# Fitting a minibinder to a TraD/TraG domain

A protein surface that mixes charged, polar and hydrophobic groups poses a problem of compensation. Binding strips water from all of them, so a partner must cover the oily parts while offering new hydrogen bonds to any polar group it buries. Here that surface belongs to a TraD/TraG TraM recognition site domain-containing protein from Corynebacterium.

Target sequence: MEQRVLGELYVQAFNNRGRMAYINLDVDSDEQRRVQRLNERTADVVVGCTGELLQQMNPARAKELSEKYVAAKESGDVDPNSGEWRDRVYKEMVKSLPGSMMATDPSNATGCEQYSGPELPQNIVPIYRKPILNRNDRQVLNNVDGLLTTSDLSELSAEAEKQSSVSAVVIPFIEKNDL

Starting minibinder, 77 residues: MSRRRERIEEELLEIFLKAAEERWTYDELFKEVEKLEKKYPGVEFDINEFRIVFGPNGPRRAKEVTRERLRRRLRRR

Modelled complex:
């Protein structure tokens, strides 16, 4: 349900700003192919989590950052709600992308709870090929990323299940927040 | 088992191609996906791997890549 809510949020935000966007789903997921789908042009935007993407593209660097992150947490040097480690992991993830690709801003919302790699911040982030998005398109994505919290996503997902409709939950949220 | 999954994947990609070409609403898209789940008992689509596309070229290319993967699997087996 969470992934349907995310897809609906981003696609509705594009459509509200005049960019015609659609969702594709997979029968058999392969998260290791997210970046490859952009290369193959079977996707124009994909959405992952910062730590998971870093682990997929540069596992050695992901391990190094995870060790520092865990050590800093254990010594009390990290506020779990601060943006410092989100931004560090995001920056390293972006450095690991192919040169033709870019990310928008990382969301405050976290996801990818099924991630099993070294412990890292898992902020939701869209990835795209540089030519596909113009300045307004990037602003649409950044507005969603900046607004959405983990609590919002959890509440939207629960209500979407209760109502058996993703659109009935997401559209009011988009209107309320001017996305 | 793999042939059933491949047929289901092709049907899903046909749904997405139609949705893009005919400019379906998201409720129309999800309704057709749910019909496909009911048509094939025990099928659950993995919604953790969604992607965003701008127009029908994405769904067409995805269908071609799926067919290429199938041909490679058959050659390797």
């Amino acid at each position: 349900m969470e992934q349907r809510v995310l897809g609906e949020l981003y696609v509705q935000a594009f459509n509200n700003r005049g960019r015609m966007a659609y969702i594709n789903l997979d029968v058999d997921s392969d998260e290791q192919r997210r970046v490859q789908r952009l290369n193959e042009r079977t996707a124009d935007v994909v959405v992952g989590c910062t730590g998971e993407l870093l682990q997929q593209m540069n596992p050695a660097r992901a391990k190094e950052l995870s060790e520092k992150y865990v050590a800093a947490k254990e010594s009390g040097d990290v506020d779990p709600n601060s943006g410092e480690w989100r931004d560090r992991v995001y920056k390293e993830m972006v450095k690991s992308l192919p040169g033709s690709m870019m990310a928008t801003d990382p969301s405050n919302a976290t996801g990818c709870e099924q991630y099993s790699g070294p412990e890292l911040p898992q902020n939701i982030v869209p990835i795209y090929r540089k030519p596909i998005l113009n300045r307004n398109d990037r602003q649409v994505l950044n507005n969603v990323d900046g607004l959405l919290t983990t609590s919002d996503l959890s509440e939207l997902s629960a209500e979407a299940e209760k109502q058996s409709s993703v659109s009935a939950v997401v559209i009011p949220f988009i209107e309320k927040n001017d996305l | 088992m793999s042939r059933r999954r491949e047929r289901i994947e092709e049907e899903l990609l046909e749904i997405f191609l139609k949705a893009a070409e005919e400019r379906w609403t998201y409720d129309e898209l999800f309704k057709e996906v749910e019909k496909l789940e009911k048509k094939y008992p025990g099928v659950e689509f993995d919604i953790n791997e969604f992607r965003i596309v701008f127009g029908p070229n994405g769904p067409r290319r995805a269908k071609e890549v799926t067919r290429e993967r199938l041909r490679r699997r058959l050659r390797r087996r």

Every structure and every effect on binding described here comes from computation rather than experiment. Each mutant is made from, and compared with, the best design so far, called the baseline.

## 1. Asp27 to Lys

This mutation reverses a charge in the binder's second helix. The starting design has no reliable placement on the target, so the partners of Asp27 are unknown. Lysine is predicted to destabilize the complex, and Asp27 stays. The mutant cannot be placed reliably either, leaving no contact to explain the loss.

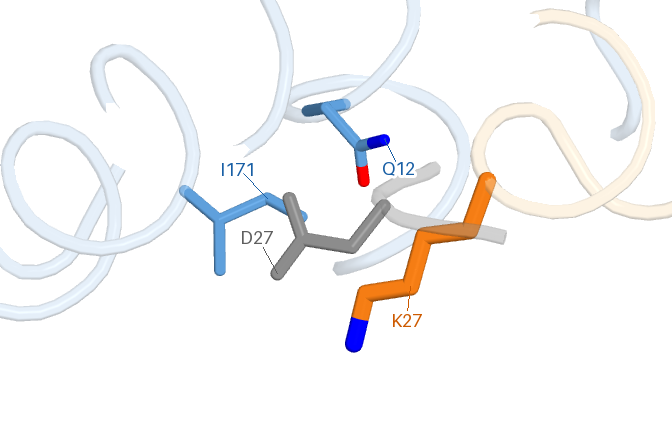
Asp27 to Lys, with the old binder overlaid on the new pose, the old side chain gray, the new one orange, and target Gln12 and Ile171 blue. Throughout, dashed lines are the polar contacts of just the one model drawn; the text follows the consensus of the predictions, so the two can differ.

## 2. Ile47 to Val

Binder Ile47, a loop residue with no assignable contacts, is shortened by one carbon. Predicted stability is about the same, and the baseline keeps isoleucine. The binding mode remains uncertain, so this says little about the position's needs.

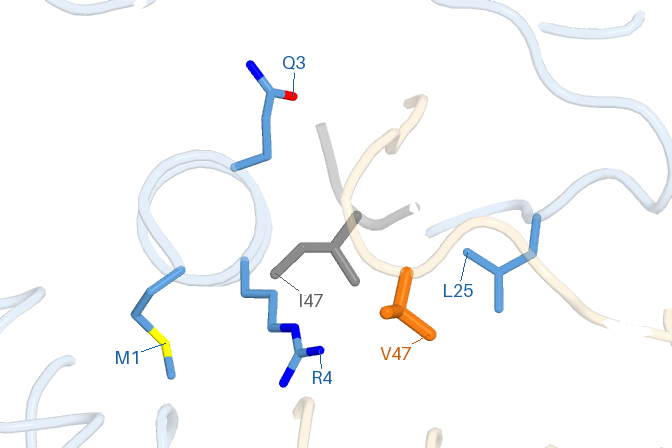
Ile47 to Val, with target Met1, Gln3, Arg4 and Leu25.

## 3. Ala62 to Asp

In the binder's third helix, Ala62, whose partners are likewise undefined, gains a carboxylate. The mutation is predicted neither to stabilize nor to destabilize the complex appreciably and is not kept. The model still cannot say where the charge would land.

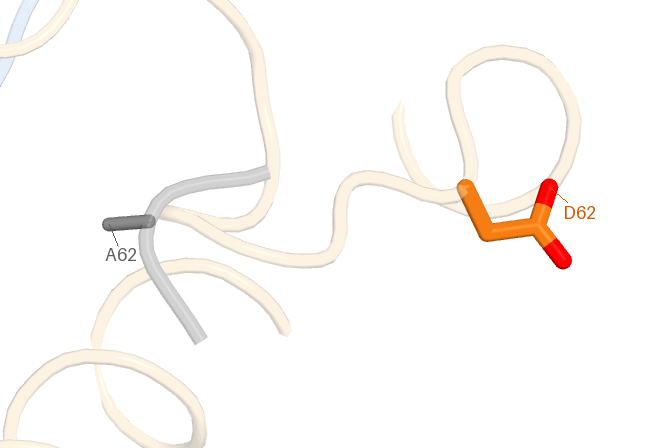
Ala62 to Asp, with the old binder overlaid on the new pose and no target residue near enough to draw.

## 4. Glu9 to Gly

Glu9, in the binder's first helix and without a known partner, loses its side chain. The prediction is essentially unchanged, so Glu9 remains. Glycine usually weakens helices, but any such cost goes unseen in this poorly defined complex.

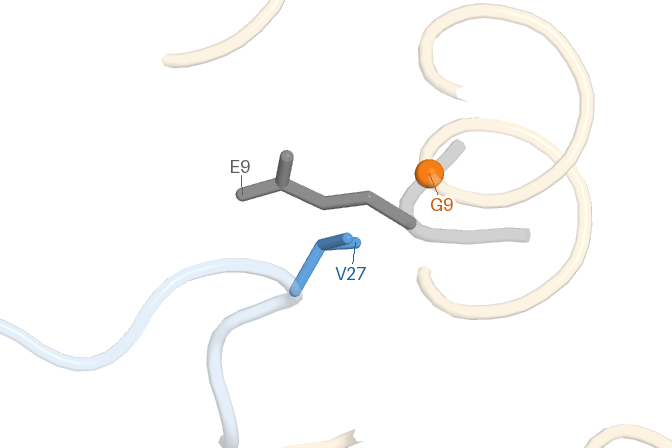
Glu9 to Gly, with target Val27.

## 5. Tyr26 to Lys

A flexible, positive side chain replaces aromatic Tyr26 in the binder's second helix, where contacts are unresolved. This is predicted to destabilize the complex and is discarded. Losing the ring's packing surface may matter, but neither design docks clearly enough to tell.

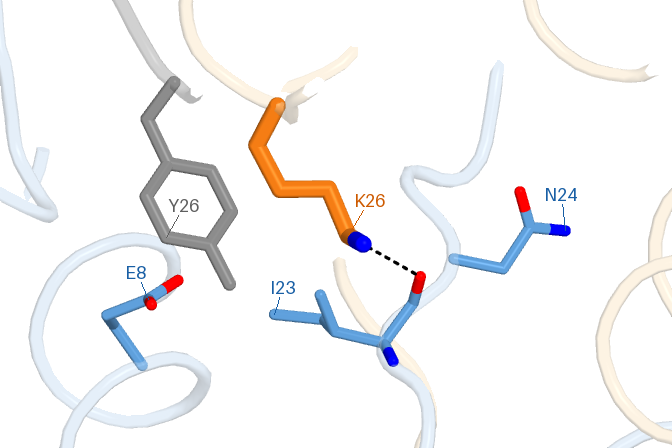
Tyr26 to Lys, with the old binder overlaid on the new pose, beside target Glu8, Ile23 and Asn24.

## 6. Glu49 to Ser

Glu49, in the binder's strand and also without assignable contacts, becomes small and neutral. Serine is predicted to stabilize the complex, and this mutant becomes the baseline.

A credible binding mode now emerges. Ser49 pairs backbone to backbone with target Asp26 and forms a further hydrogen bond to it. Target Asp26, Asp28, Asp30 and Glu31 make this stretch strongly acidic, so glutamate was probably repelled where a hydroxyl is welcome.

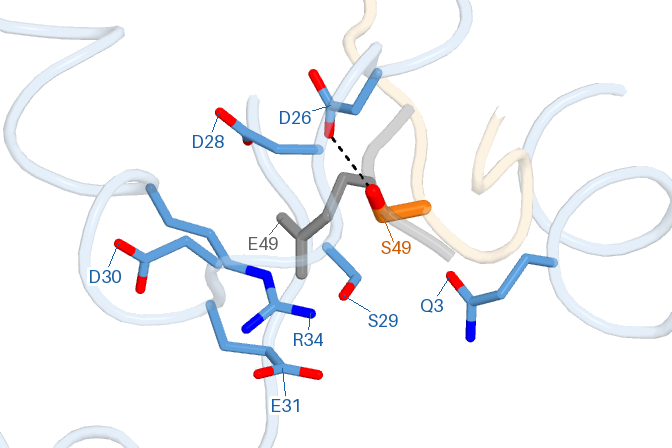
Glu49 to Ser, with target residues including Asp26, Asp28, Glu31 and Arg34.

## 7. Phe30 to Leu

Phe30, in the binder's second helix, rests against target Arg4. Replacing it with leucine leaves predicted stability about level, and the baseline stands. Leucine also touches Arg4, while binder Arg5 gains a salt bridge to target Asp28. The Arg4 contact apparently does not require an aromatic ring.

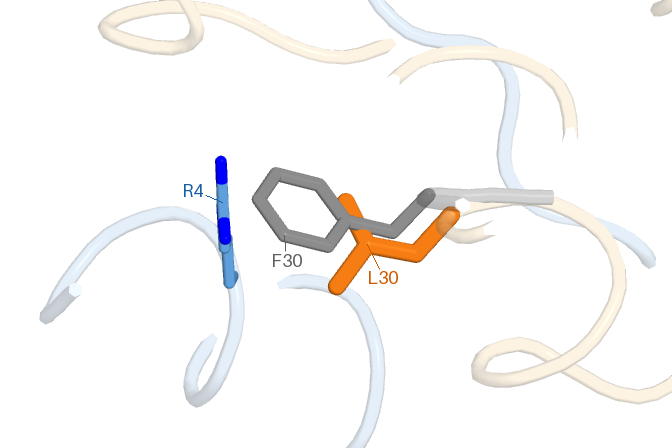
Phe30 to Leu, with target Arg4.

## 8. Phe50 to Pro

Proline replaces Phe50, a binder strand residue lying against target Gln3, Leu6, Gly7 and Val47. The complex is predicted to be about as stable as before, and Phe50 is retained.

Proline reaches only Gln3 and Gly7. Hydrogen bonds from binder Asp46, Ser49 and Arg61 disappear, while binder Tyr26 and Asp27 gain them to target Glu8 and Val166, and binder Arg5 forms a salt bridge with target Asp28. These gains may offset a substitution that normally suits strands poorly.

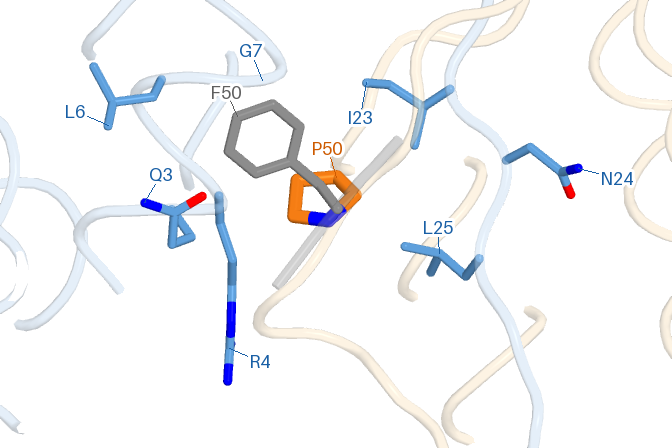
Phe50 to Pro, with target residues including Gln3, Leu6, Gly7 and Leu25.

## 9. Ile52 to Leu

Binder Ile52 sits in the strand, touching target Tyr10, Val11, Phe14 and Val45 while its backbone pairs with target Asp44 and Val45. Its isomer leucine is predicted to destabilize the complex, so isoleucine stays.

The mutant no longer docks reliably. Isoleucine branches at the beta carbon, which favors an extended backbone, and moving that branch may disturb both strand pairing and hydrophobic fit.

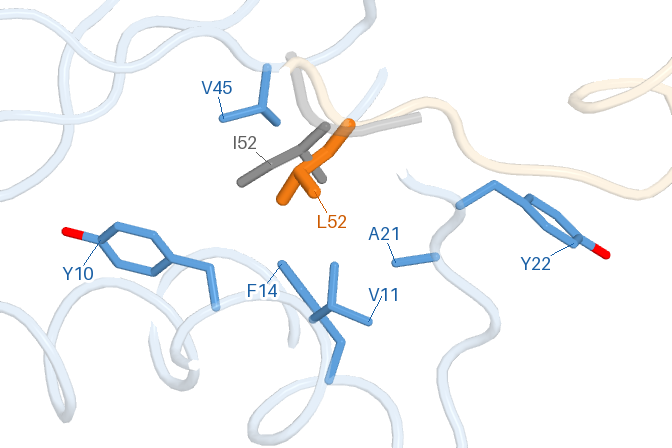
Ile52 to Leu, with target residues including Tyr10, Val11, Phe14 and Val45.

## 10. Val53 to Leu

Next along the binder's strand, Val53 pairs with the backbone of target Tyr22 and leans on Tyr22 and Asn24. Leucine here is predicted to stabilize the complex greatly, and it joins Ser49 in the baseline.

The backbone pairing survives, but the side chain now meets target Ala43. Elsewhere, binder Leu13 and Phe16 settle onto target Val27, and binder Tyr26 hydrogen-bonds to the backbone of target Ile23. Some contacts go, including binder Phe16 with target Asn24 and binder Phe30 with target Arg4. The longer side chain seems to seat the binder better, with benefits well beyond its own position.

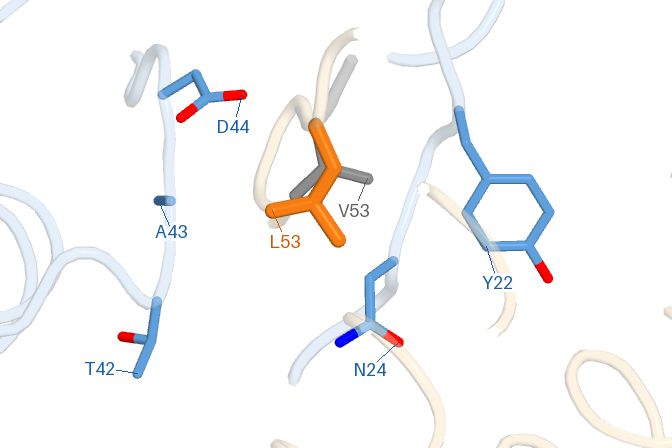
Val53 to Leu, with target Tyr22, Asn24, Thr42, Ala43 and Asp44.

## 11. Gly58 to Phe

Gly58, in the binder's third helix, only grazes target Tyr22. Adding a phenylalanine side chain is predicted to destabilize the complex severely, and glycine is kept.

The ring does contact target Met20 and Tyr22. However, binder Leu13 leaves target Val27, and binder Phe30 trades target Met1 and Ser164 for Arg4 and Leu25. The added bulk may displace the helices, costing more than the local packing returns.

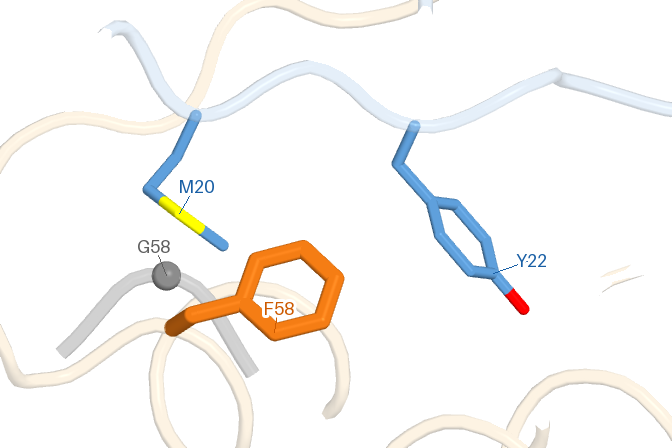
Gly58 to Phe, with the old binder overlaid on the new pose, beside target Met20 and Tyr22.

## 12. Ile47 to Glu

In the current baseline, the binder's loop residue Ile47 nestles against target Arg4 and Leu25. Glutamate in its place is predicted to destabilize the complex and is dropped.

It makes no salt bridge to Arg4 and merely brushes target Ser29. Binder Glu9, Leu13 and Phe16 all lose target Val27, with Phe16 moving to target Ile23 and Asn24. The position probably prefers a hydrophobic side chain, consistent with the earlier tolerance of valine, although that design had no clear binding mode.

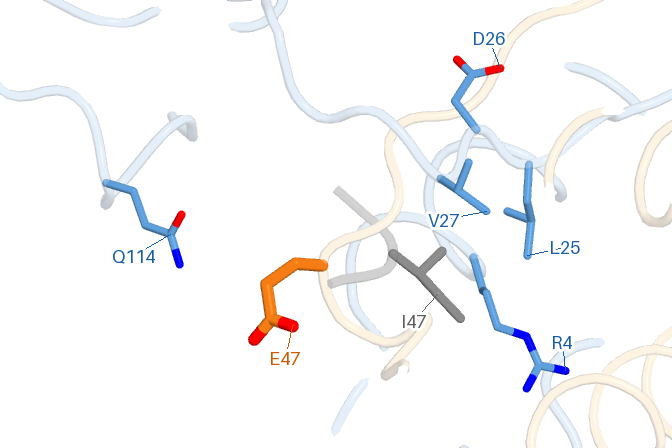
Ile47 to Glu, with target residues including Arg4, Leu25 and Val27.

## 13. Glu21 to Arg

This charge reversal falls in the binder's first helix, where Glu21 has no persistent target contact. The complex is predicted to be strongly destabilized, and the baseline is unchanged.

Arginine finds no lasting partner either, yet the binder shifts. Its Leu13 and Phe16 lose target Val27 and its Tyr26 loses the bond to target Ile23, while its Arg5 and Ile8 reach target Asp28 and Val27, respectively. Local contacts do not explain this, though longer-range electrostatics could contribute.

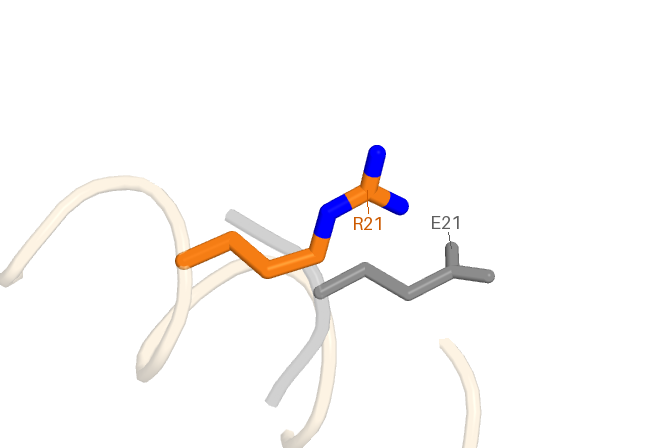
Glu21 to Arg, with the old binder overlaid on the new pose and no target residue within drawing range.

## 14. Arg51 to Phe

Binder Arg51, in the strand, pairs with the backbone of target Asn24, forms a salt bridge to Asp26 and hydrogen-bonds to Thr42. It also touches target Ala43 and the similarly charged Arg37. Phenylalanine is predicted to destabilize the complex, so arginine remains.

The ring preserves the backbone pairing and packs widely, but the salt bridge and the Thr42 bond vanish, and binder Glu9, Leu13 and Phe16 release target Val27. Arginine's polar interactions apparently outweigh any repulsion from Arg37.

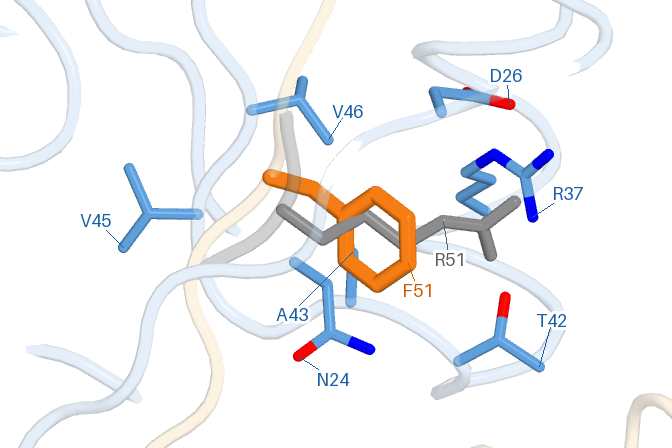
Arg51 to Phe, with target residues including Asn24, Asp26, Arg37 and Thr42.

## 15. Ile52 to Met

Binder Ile52 now touches target Tyr10, Val11 and Val45, still pairing with the backbone of Asp44 and Val45. Unbranched methionine is predicted to destabilize the complex sharply and is not adopted.

The binder shifts, placing Met52 among target Phe14, Arg19, Ala21, Asp44, Ile132 and Leu133, where binder Phe54 sits in the baseline. Pairing with Val45 is lost, as is the hold of binder Leu13 and Phe16 on target Val27. As with leucine, losing the beta branch may let the strand slip out of alignment.

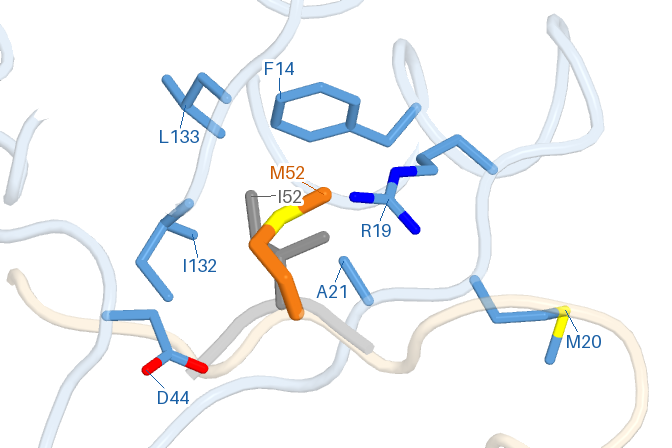
Ile52 to Met, with the old binder overlaid on the new pose, among target residues including Phe14, Ala21, Ile132 and Leu133.

## The final design and what the target favors

The best design carries Glu49 to Ser and Val53 to Leu, and is predicted to form a much more stable complex than the start, with a well-defined interface.

Final sequence: MSRRRERIEEELLEIFLKAAEERWTYDELFKEVEKLEKKYPGVEFDINSFRILFGPNGPRRAKEVTRERLRRRLRRR

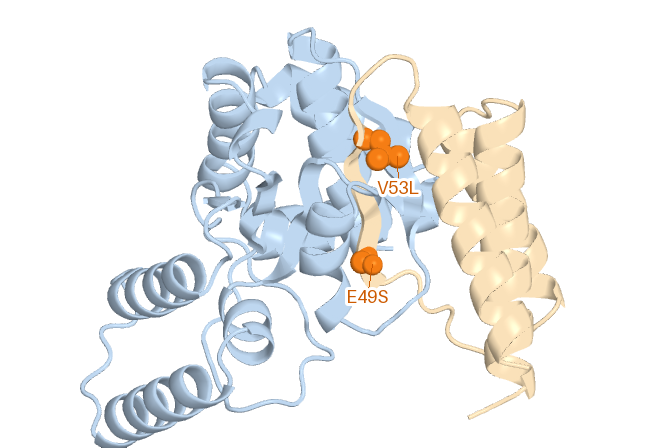
The final complex, with the target pale blue, the binder pale orange, and the mutated Ser49 and Leu53 side chains as orange spheres.

The predictions favor a binder strand whose backbone pairs with target Tyr22, Asn24 and Asp26 on one side and Asp44 and Val45 on the other. Along it, they favor small, neutral serine at 49 beside the acidic stretch, arginine at 51 for target Asp26 and Thr42, beta-branched isoleucine at 52, and leucine at 53 reaching target Ala43. Binder Phe50 and Phe54 pack broadly, although the former tolerates proline and the latter is untested.

Around the strand, the models favor a hydrophobic residue at binder position 47 against target Arg4 and Leu25, binder Leu13 and Phe16 over target Val27, and binder Tyr26 bonded to the backbone of target Ile23. Lost Val27 contacts accompany several setbacks, though no mutant isolates their contribution.

In the binder, the predictions discourage glutamate at 47 or 49, phenylalanine at 51, leucine or methionine at 52, and a bulky ring at 58. Positive replacements at 21, 26 and 27 are also disfavored, for reasons the contacts leave open.